# Reviewing nanobody edits against a GIY-YIG domain protein

An isoleucine juts from a strand of the target and offers a hydrophobic surface to the CDR3 loop of the starting nanobody. The target is a GIY-YIG domain-containing protein from Bacteroidota, and the sequence used may be a single domain of it.

Target sequence: MFDELEKYKENGHFFFQKGDNLKNVSKNVPDKPGVYYFLRLRKGKIDLVYIGKSGTMMQNGLFRNQLLKNRLNNKQGGMKRQFFLDLKLADEEIDAVDIYWFVTHNEQHHDLPAFVEGILLQRYFEMYGELPEWNSGF

Starting nanobody (VHH): QVQLVESGGGLVRPGGSLRLSCAASGSISSLDMMGWYRQAPGKQRELVARIYKDGSILYADSVKGRFTISRDNAKNAVYLQMNSLKPEDTAVYYCNAVTLRGRITQYWGQGTQVTVSS

Computed backbone of the complex, before any changes:
Amino acid sequence: MFDELEKYKENGHFFFQKGDNLKNVSKNVPDKPGVYYFLRLRKGKIDLVYIGKSGTMMQNGLFRNQLLKNRLNNKQGGMKRQFFLDLKLADEEIDAVDIYWFVTHNEQHHDLPAFVEGILLQRYFEMYGELPEWNSGF
Amino acid sequence: QVQLVESGGGLVRPGGSLRLSCAASGSISSLDMMGWYRQAPGKQRELVARIYKDGSILYADSVKGRFTISRDNAKNAVYLQMNSLKPEDTAVYYCNAVTLRGRITQYWGQGTQVTVSS
Repeated sequence: MFDELEKYKENGHFFFQKGDNLKNVSKNVPDKPGVYYFLRLRKGKIDLVYIGKSGTMMQNGLFRNQLLKNRLNNKQGGMKRQFFLDLKLADEEIDAVDIYWFVTHNEQHHDLPAFVEGILLQRYFEMYGELPEWNSGF
Repeated sequence: QVQLVESGGGLVRPGGSLRLSCAASGSISSLDMMGWYRQAPGKQRELVARIYKDGSILYADSVKGRFTISRDNAKNAVYLQMNSLKPEDTAVYYCNAVTLRGRITQYWGQGTQVTVSS
């Protein structure tokens, strides 16, 4: 999707379809710092609709709190992500959401999630002249 | 440019089986996804199954347990084994391929008719 992500070898993706439990379908996501994006599969169209990050580095150089797995299962749009996705699938008649995740900080790489997220959002803006549809701002 | 050619459609009785094939040709650098969509008269195009280069598979609920998608990466081909066919499976089936290189680029075949009728 993004050339800048090709170097991150610890990566994966999972699907969210109508009736899925988000915690179950995301069970193999590592709890590590990184970035993620959503592809919306709807009626033969594929759109990148959301870019996010997980992991905040603190002043002492350590990460606090929610990493990829826990962040993917937290909140979006002021509600639990499970519920947010359920509503989007129903409202937009979405066939599936395909969620890609990339660990950006591990033994091989030391890239801060916020910096990598910024690169991805910048690339999206260069390609489309706007932010992803489900991002509220940057 | 990528061209997709479907084959294997036809007329079959309820409960029968068909195997669809799709081969990609042309300027193929990387196909991240291949799959099948279908469209019945008066209805919108819907996902049937999708297979990723890494082997990940997505099925529509309506076909889970009856249809099996598979992929031959060396031939850039995708197959759909359709078992226990129902009249509701009657549609034009379209092969789809996708590249995720910066922009999302999709390729579509012209479709093959599947008719399930007694």

Every structure and outcome here comes from computational prediction, with nothing measured in an assay. Residues are numbered sequentially along each chain, without an antibody numbering scheme.

## L100E

The first candidate puts glutamate in place of CDR3 Leu100, which rests against target Met1 and Leu39 and shares a backbone hydrogen bond with Met1. It scores far below the starting design.

Glu100 keeps the backbone bond and adds a hydrogen bond to target Tyr100, but the nonpolar packing is gone. The new bond probably cannot repay the cost of placing a charge on a hydrophobic patch. Leucine stays.

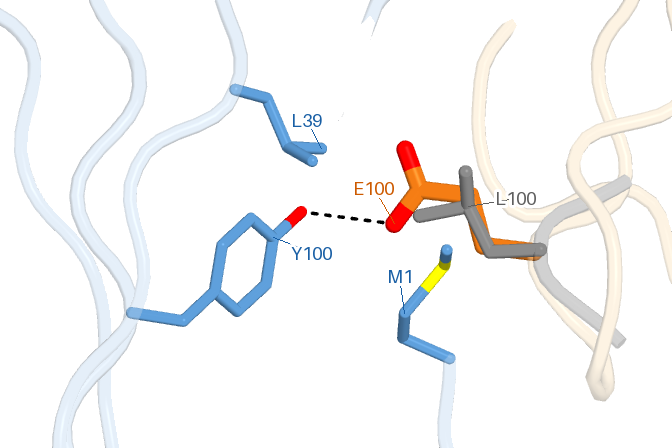
L100E is shown with the old side chain in gray, the new one in orange, and target Met1, Leu39 and Tyr100 in blue. Each close-up shows one of several predicted models, with close polar atoms joined by dashes; the discussion ignores those that don't recur across predictions.

## I104R

Binder Ile104, also in CDR3, touches target Met1, Ile46 and Asp47. With arginine here, the candidate scores far below the start and is dropped.

The prediction gives no reliable placement, so no new contacts can be read. Arginine could in principle pair with target Asp47, but compact hydrophobic packing may matter more.

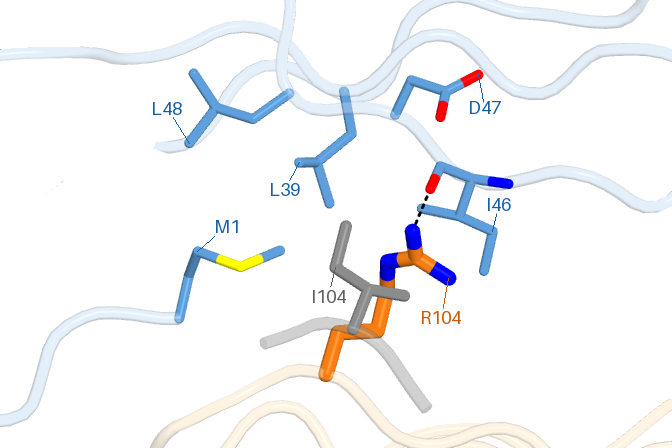
I104R is shown with target Met1, Leu39, Ile46, Asp47 and Leu48.

## Y52P

Proline replaces CDR2 Tyr52, which lies against the target strand residues His13, Phe15 and Asp98 and hydrogen-bonds to Asp98. The result scores below the starting design and is not kept.

Pro52 still touches His13 and Phe15 but loses Asp98. Elsewhere, binder Leu100 gains target Tyr100, while binder Ser56 and Arg103 stop packing against target Phe15 and Met127, respectively. Proline's short reach and lack of a hydrogen-bond donor are the likely problems.

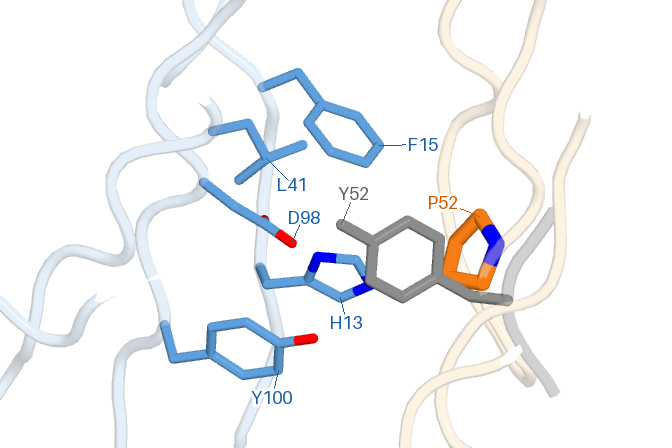
Y52P appears beside target His13, Phe15, Leu41, Asp98 and Tyr100.

## S56A

In CDR2, Ser56 hydrogen-bonds to target His13 and touches Phe15. Changing it to alanine gives a candidate that scores about level with the start.

Ala56 retains the Phe15 contact without the hydrogen bond. The hydroxyl seems dispensable, perhaps because binder Asp54 also bonds to His13. The starting nanobody remains the best design so far.

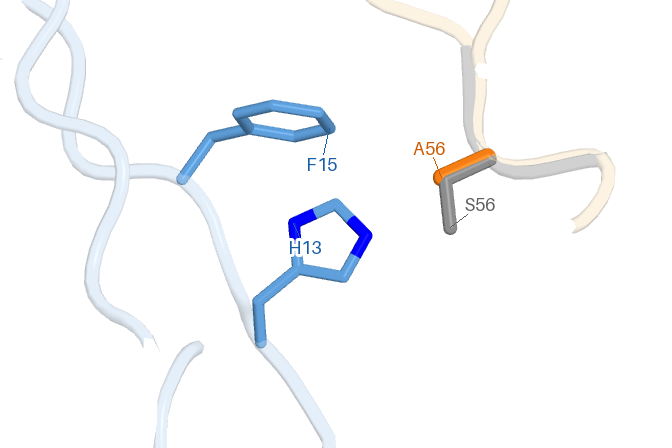
S56A is drawn with target His13 and Phe15.

## Y52W

Tryptophan replaces binder Tyr52, the ring that contacts target His13, Phe15 and Asp98. This candidate scores above the start and becomes the best design so far.

Trp52 preserves those contacts, including the hydrogen bond to Asp98, and also reaches target Leu41. The larger ring plausibly covers more of the strand surface while still supplying a donor. Binder Leu100 gains target Tyr100, although binder Ser56 leaves Phe15 and binder Gly102 loses its backbone bond to target Met1. Y52W is carried forward.

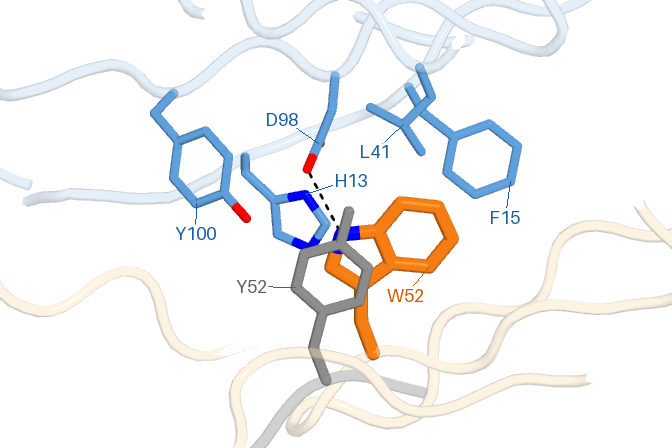
Y52W is shown among target His13, Phe15, Leu41, Asp98 and Tyr100.

## I104G

This edit removes the side chain of binder Ile104, which sits against target Met1, Ile46 and Asp47. The candidate scores far below the Y52W design and is set aside.

Its position on the target is too uncertain to interpret. Glycine offers no side-chain packing and loosens the backbone, and either effect could unsettle CDR3.

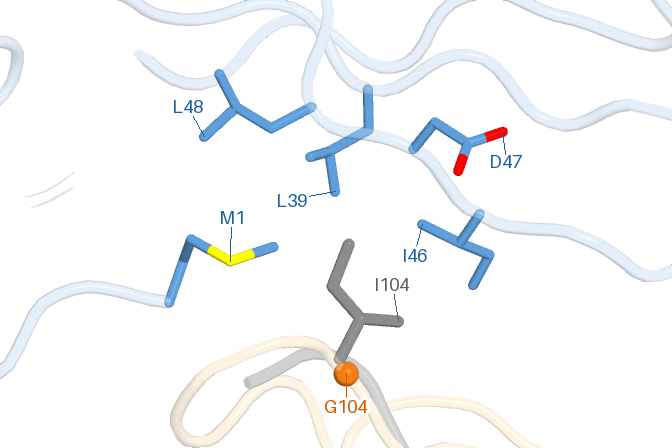
I104G appears with target Met1, Leu39, Ile46, Asp47 and Leu48.

## I104R with Y52W

Arginine now replaces binder Ile104 in the Trp52 background, where the isoleucine still meets target Met1, Ile46 and Asp47. Against the best design so far, it scores far below.

Again no dependable complex emerges. Since both a long charged side chain and an absent one fare poorly, the position appears to need nonpolar bulk. Isoleucine is retained.

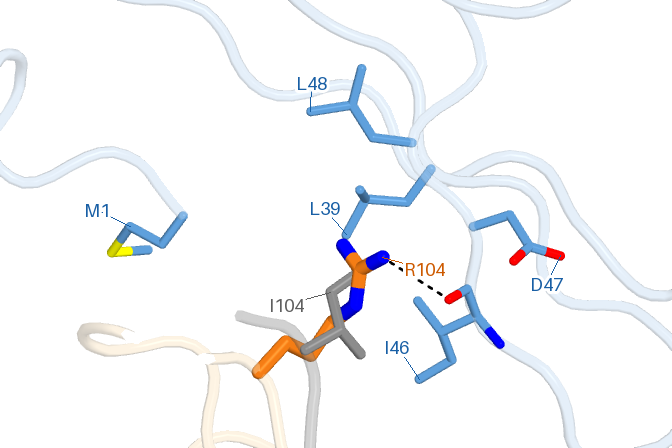
I104R is drawn alongside target Met1, Leu39, Ile46, Asp47 and Leu48.

## L100V

Binder Leu100 now touches target Met1, Leu39 and Tyr100, with a backbone bond to Met1. Shortened to valine, it gives a candidate that scores below the best design so far.

Val100 holds only the backbone bond. Binder Ser56 and Gly102 recover their earlier contacts, while binder Tyr59 loses its backbone bond to target Gln17. Valine is hydrophobic but seems too short to reach the patch, so leucine stays.

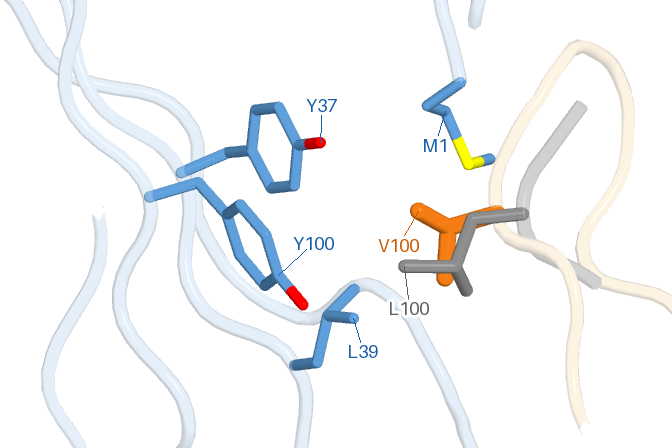
L100V is shown near target Met1, Tyr37, Leu39 and Tyr100.

## G102I

Isoleucine replaces CDR3 Gly102, which only grazes target Met1 at this stage. The candidate scores above the Y52W design, and the best design so far now carries both edits.

Ile102 makes a backbone hydrogen bond with Met1, and binder Arg101 pairs its backbone with those of target Phe2 and Asp3. Binder Leu100 trades its bond to Met1 for packing against Phe2. Binder Ile104 loses Met1, and binder Tyr59 loses its bond to target Gln17.

The new side chain shows no packing of its own. The benefit may instead come from a less flexible loop that lines up better with the target's N-terminus.

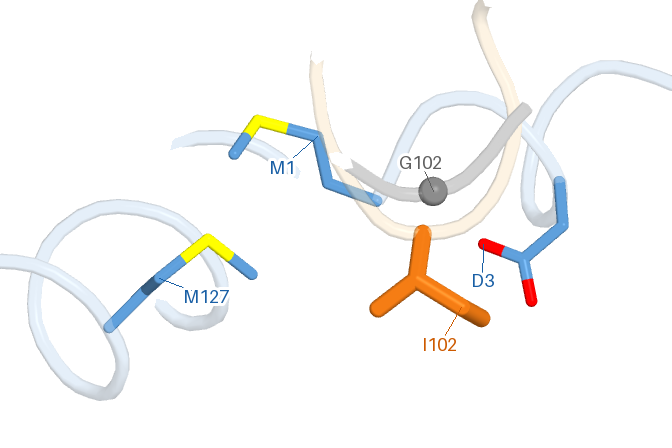
G102I is shown with target Met1, Asp3 and Met127.

## L100I

In the updated design, binder Leu100 nestles against target Phe2, Leu39 and Tyr100. Its isomer isoleucine scores below it and is not adopted.

Ile100 keeps Phe2 and Tyr100 but misses Leu39, and binder Ile104 shifts from target Leu48 to Leu39. Like valine, isoleucine branches close to the backbone, which suggests that leucine's more distant branch fits this patch better.

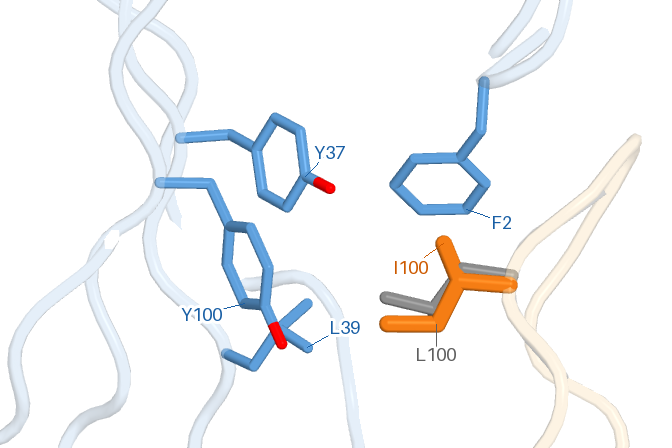
L100I appears among target Phe2, Tyr37, Leu39 and Tyr100.

## V98F

Phenylalanine takes the place of CDR3 Val98, which leans on target Ile46. The edit scores far below the best design so far and is discarded.

No trustworthy arrangement is predicted, so contacts cannot explain the drop. One possibility is that the ring crowds the space around Ile46, which binder Ile104 and Gln106 also use.

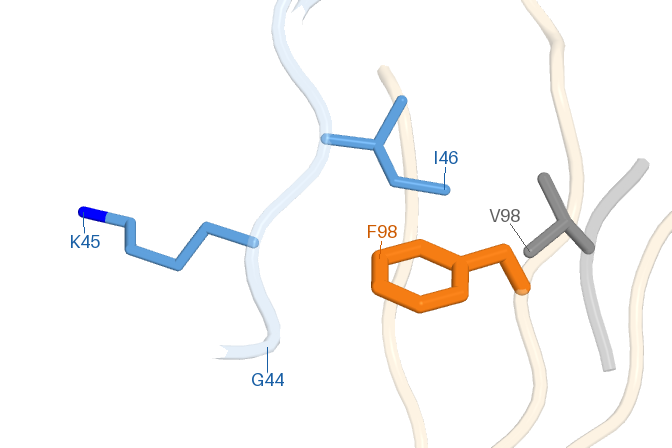
V98F is drawn beside target Gly44, Lys45 and Ile46.

## R101E

Binder Arg101 bonds through its backbone to target Phe2 and Asp3, and glutamate reverses its charge. This candidate scores far below the best design so far.

Glu101 loses both bonds and merely brushes target Met1. Binder Leu100 moves back to Met1, and both it and Ile104 leave Phe2. Repulsion from target Asp3 and Glu6 may displace the loop, which would explain how a side-chain edit breaks backbone bonds. Arginine stays.

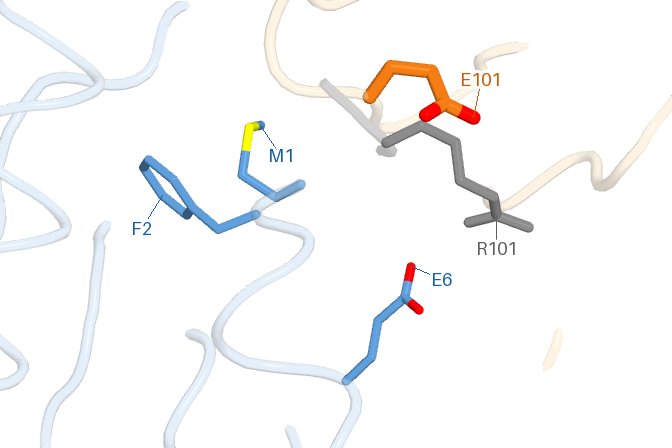
R101E is shown with target Met1, Phe2 and Glu6.

## Q106H

CDR3 Gln106 hydrogen-bonds to the backbone of target Gly44 and lies against Ile46. With histidine in its place, the candidate scores far below the best design so far and is dropped.

His106 keeps the Ile46 contact but not the bond. Among other shifts, binder Leu100 loses target Phe2 and Tyr100, and framework Leu47 loses target Asp95. The rigid ring probably cannot put a donor where glutamine does.

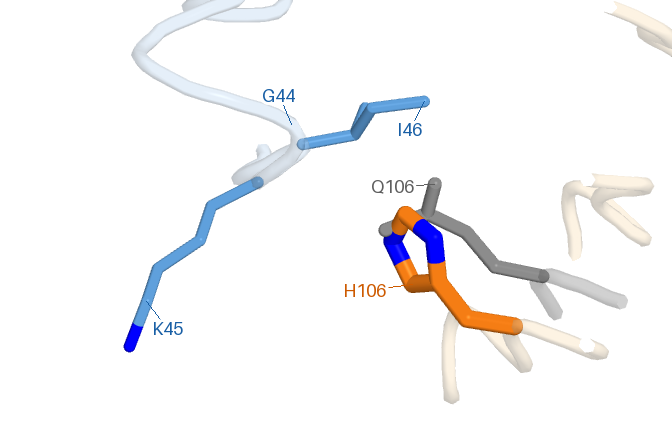
Q106H appears next to target Gly44, Lys45 and Ile46.

## Q106I

The same binder glutamine, with its bond to target Gly44 and contact with Ile46, is changed to isoleucine. The result scores far below the best design so far.

Ile106 touches target Lys45 and Ile46, but its side chain cannot hydrogen-bond. Binder Leu100 again loses target Phe2 and Tyr100, and binder Arg101 loses its bond to Phe2. Both replacements suggest that the Gly44 bond helps position the whole loop, and glutamine is kept.

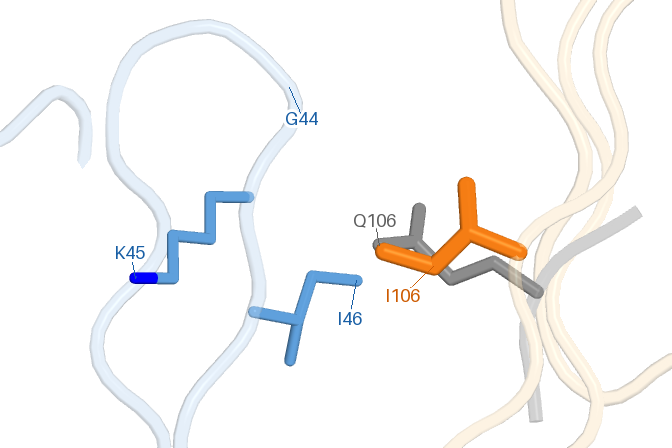
Q106I is drawn with target Gly44, Lys45 and Ile46.

## I104R with Y52W and G102I

Binder Ile104 now contacts target Phe2, Ile46, Asp47 and Leu48. Arginine in this setting scores far below the best design so far and is not carried forward.

The binding geometry is once more unresolved. Even with the loop rearranged, these largely nonpolar surroundings appear unsuited to a long, charged side chain.

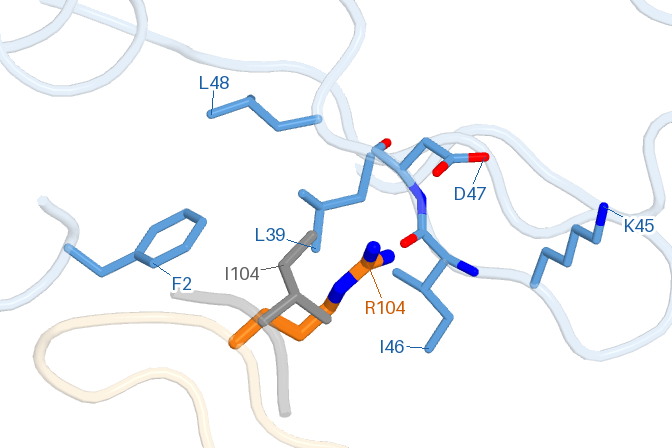
The I104R variant is laid onto the earlier design's pose, with target Phe2, Leu39, Lys45, Ile46, Asp47 and Leu48.

## The design with Y52W and G102I

The best design overall carries Y52W and G102I. It scores far above the start, and its interface is predicted with confidence.

Final sequence: QVQLVESGGGLVRPGGSLRLSCAASGSISSLDMMGWYRQAPGKQRELVARIWKDGSILYADSVKGRFTISRDNAKNAVYLQMNSLKPEDTAVYYCNAVTLRIRITQYWGQGTQVTVSS

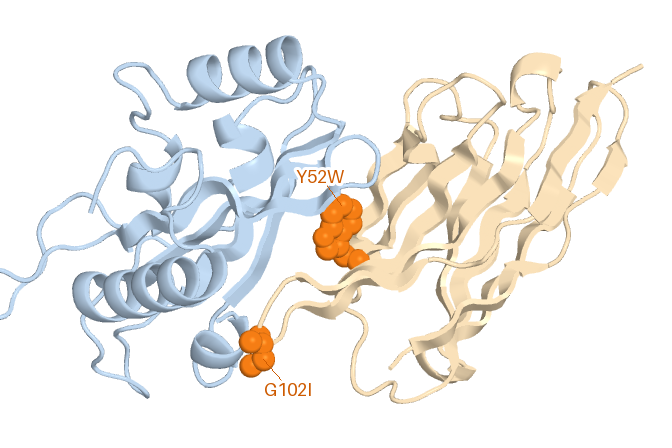
The whole final complex shows the target in pale blue and the binder in pale orange, with the side chains that differ from the start as orange spheres.

## What this target wants from a binder

In CDR2, the predictions favor a large aromatic with a hydrogen-bond donor at position 52. Tryptophan covers target His13, Phe15 and Leu41 and, in the final model, bonds to Asp98 and Tyr100. Proline does worse there, whereas binder position 56 accepts serine or alanine.

In CDR3, they favor closely fitted aliphatic side chains: Val98 and Ile104 around target Ile46, and Leu100 against target Phe2, Leu39 and Tyr100. Binder Arg101 and Ile102 pair with the target's N-terminal backbone, and binder Gln106 supplies the hydrogen bond to target Gly44.

The predictions argue against glutamate at binder position 100 or 101, β-branched residues at 100, a bulky ring at 98, arginine or glycine at 104, and replacements at 106 that give up its hydrogen bond.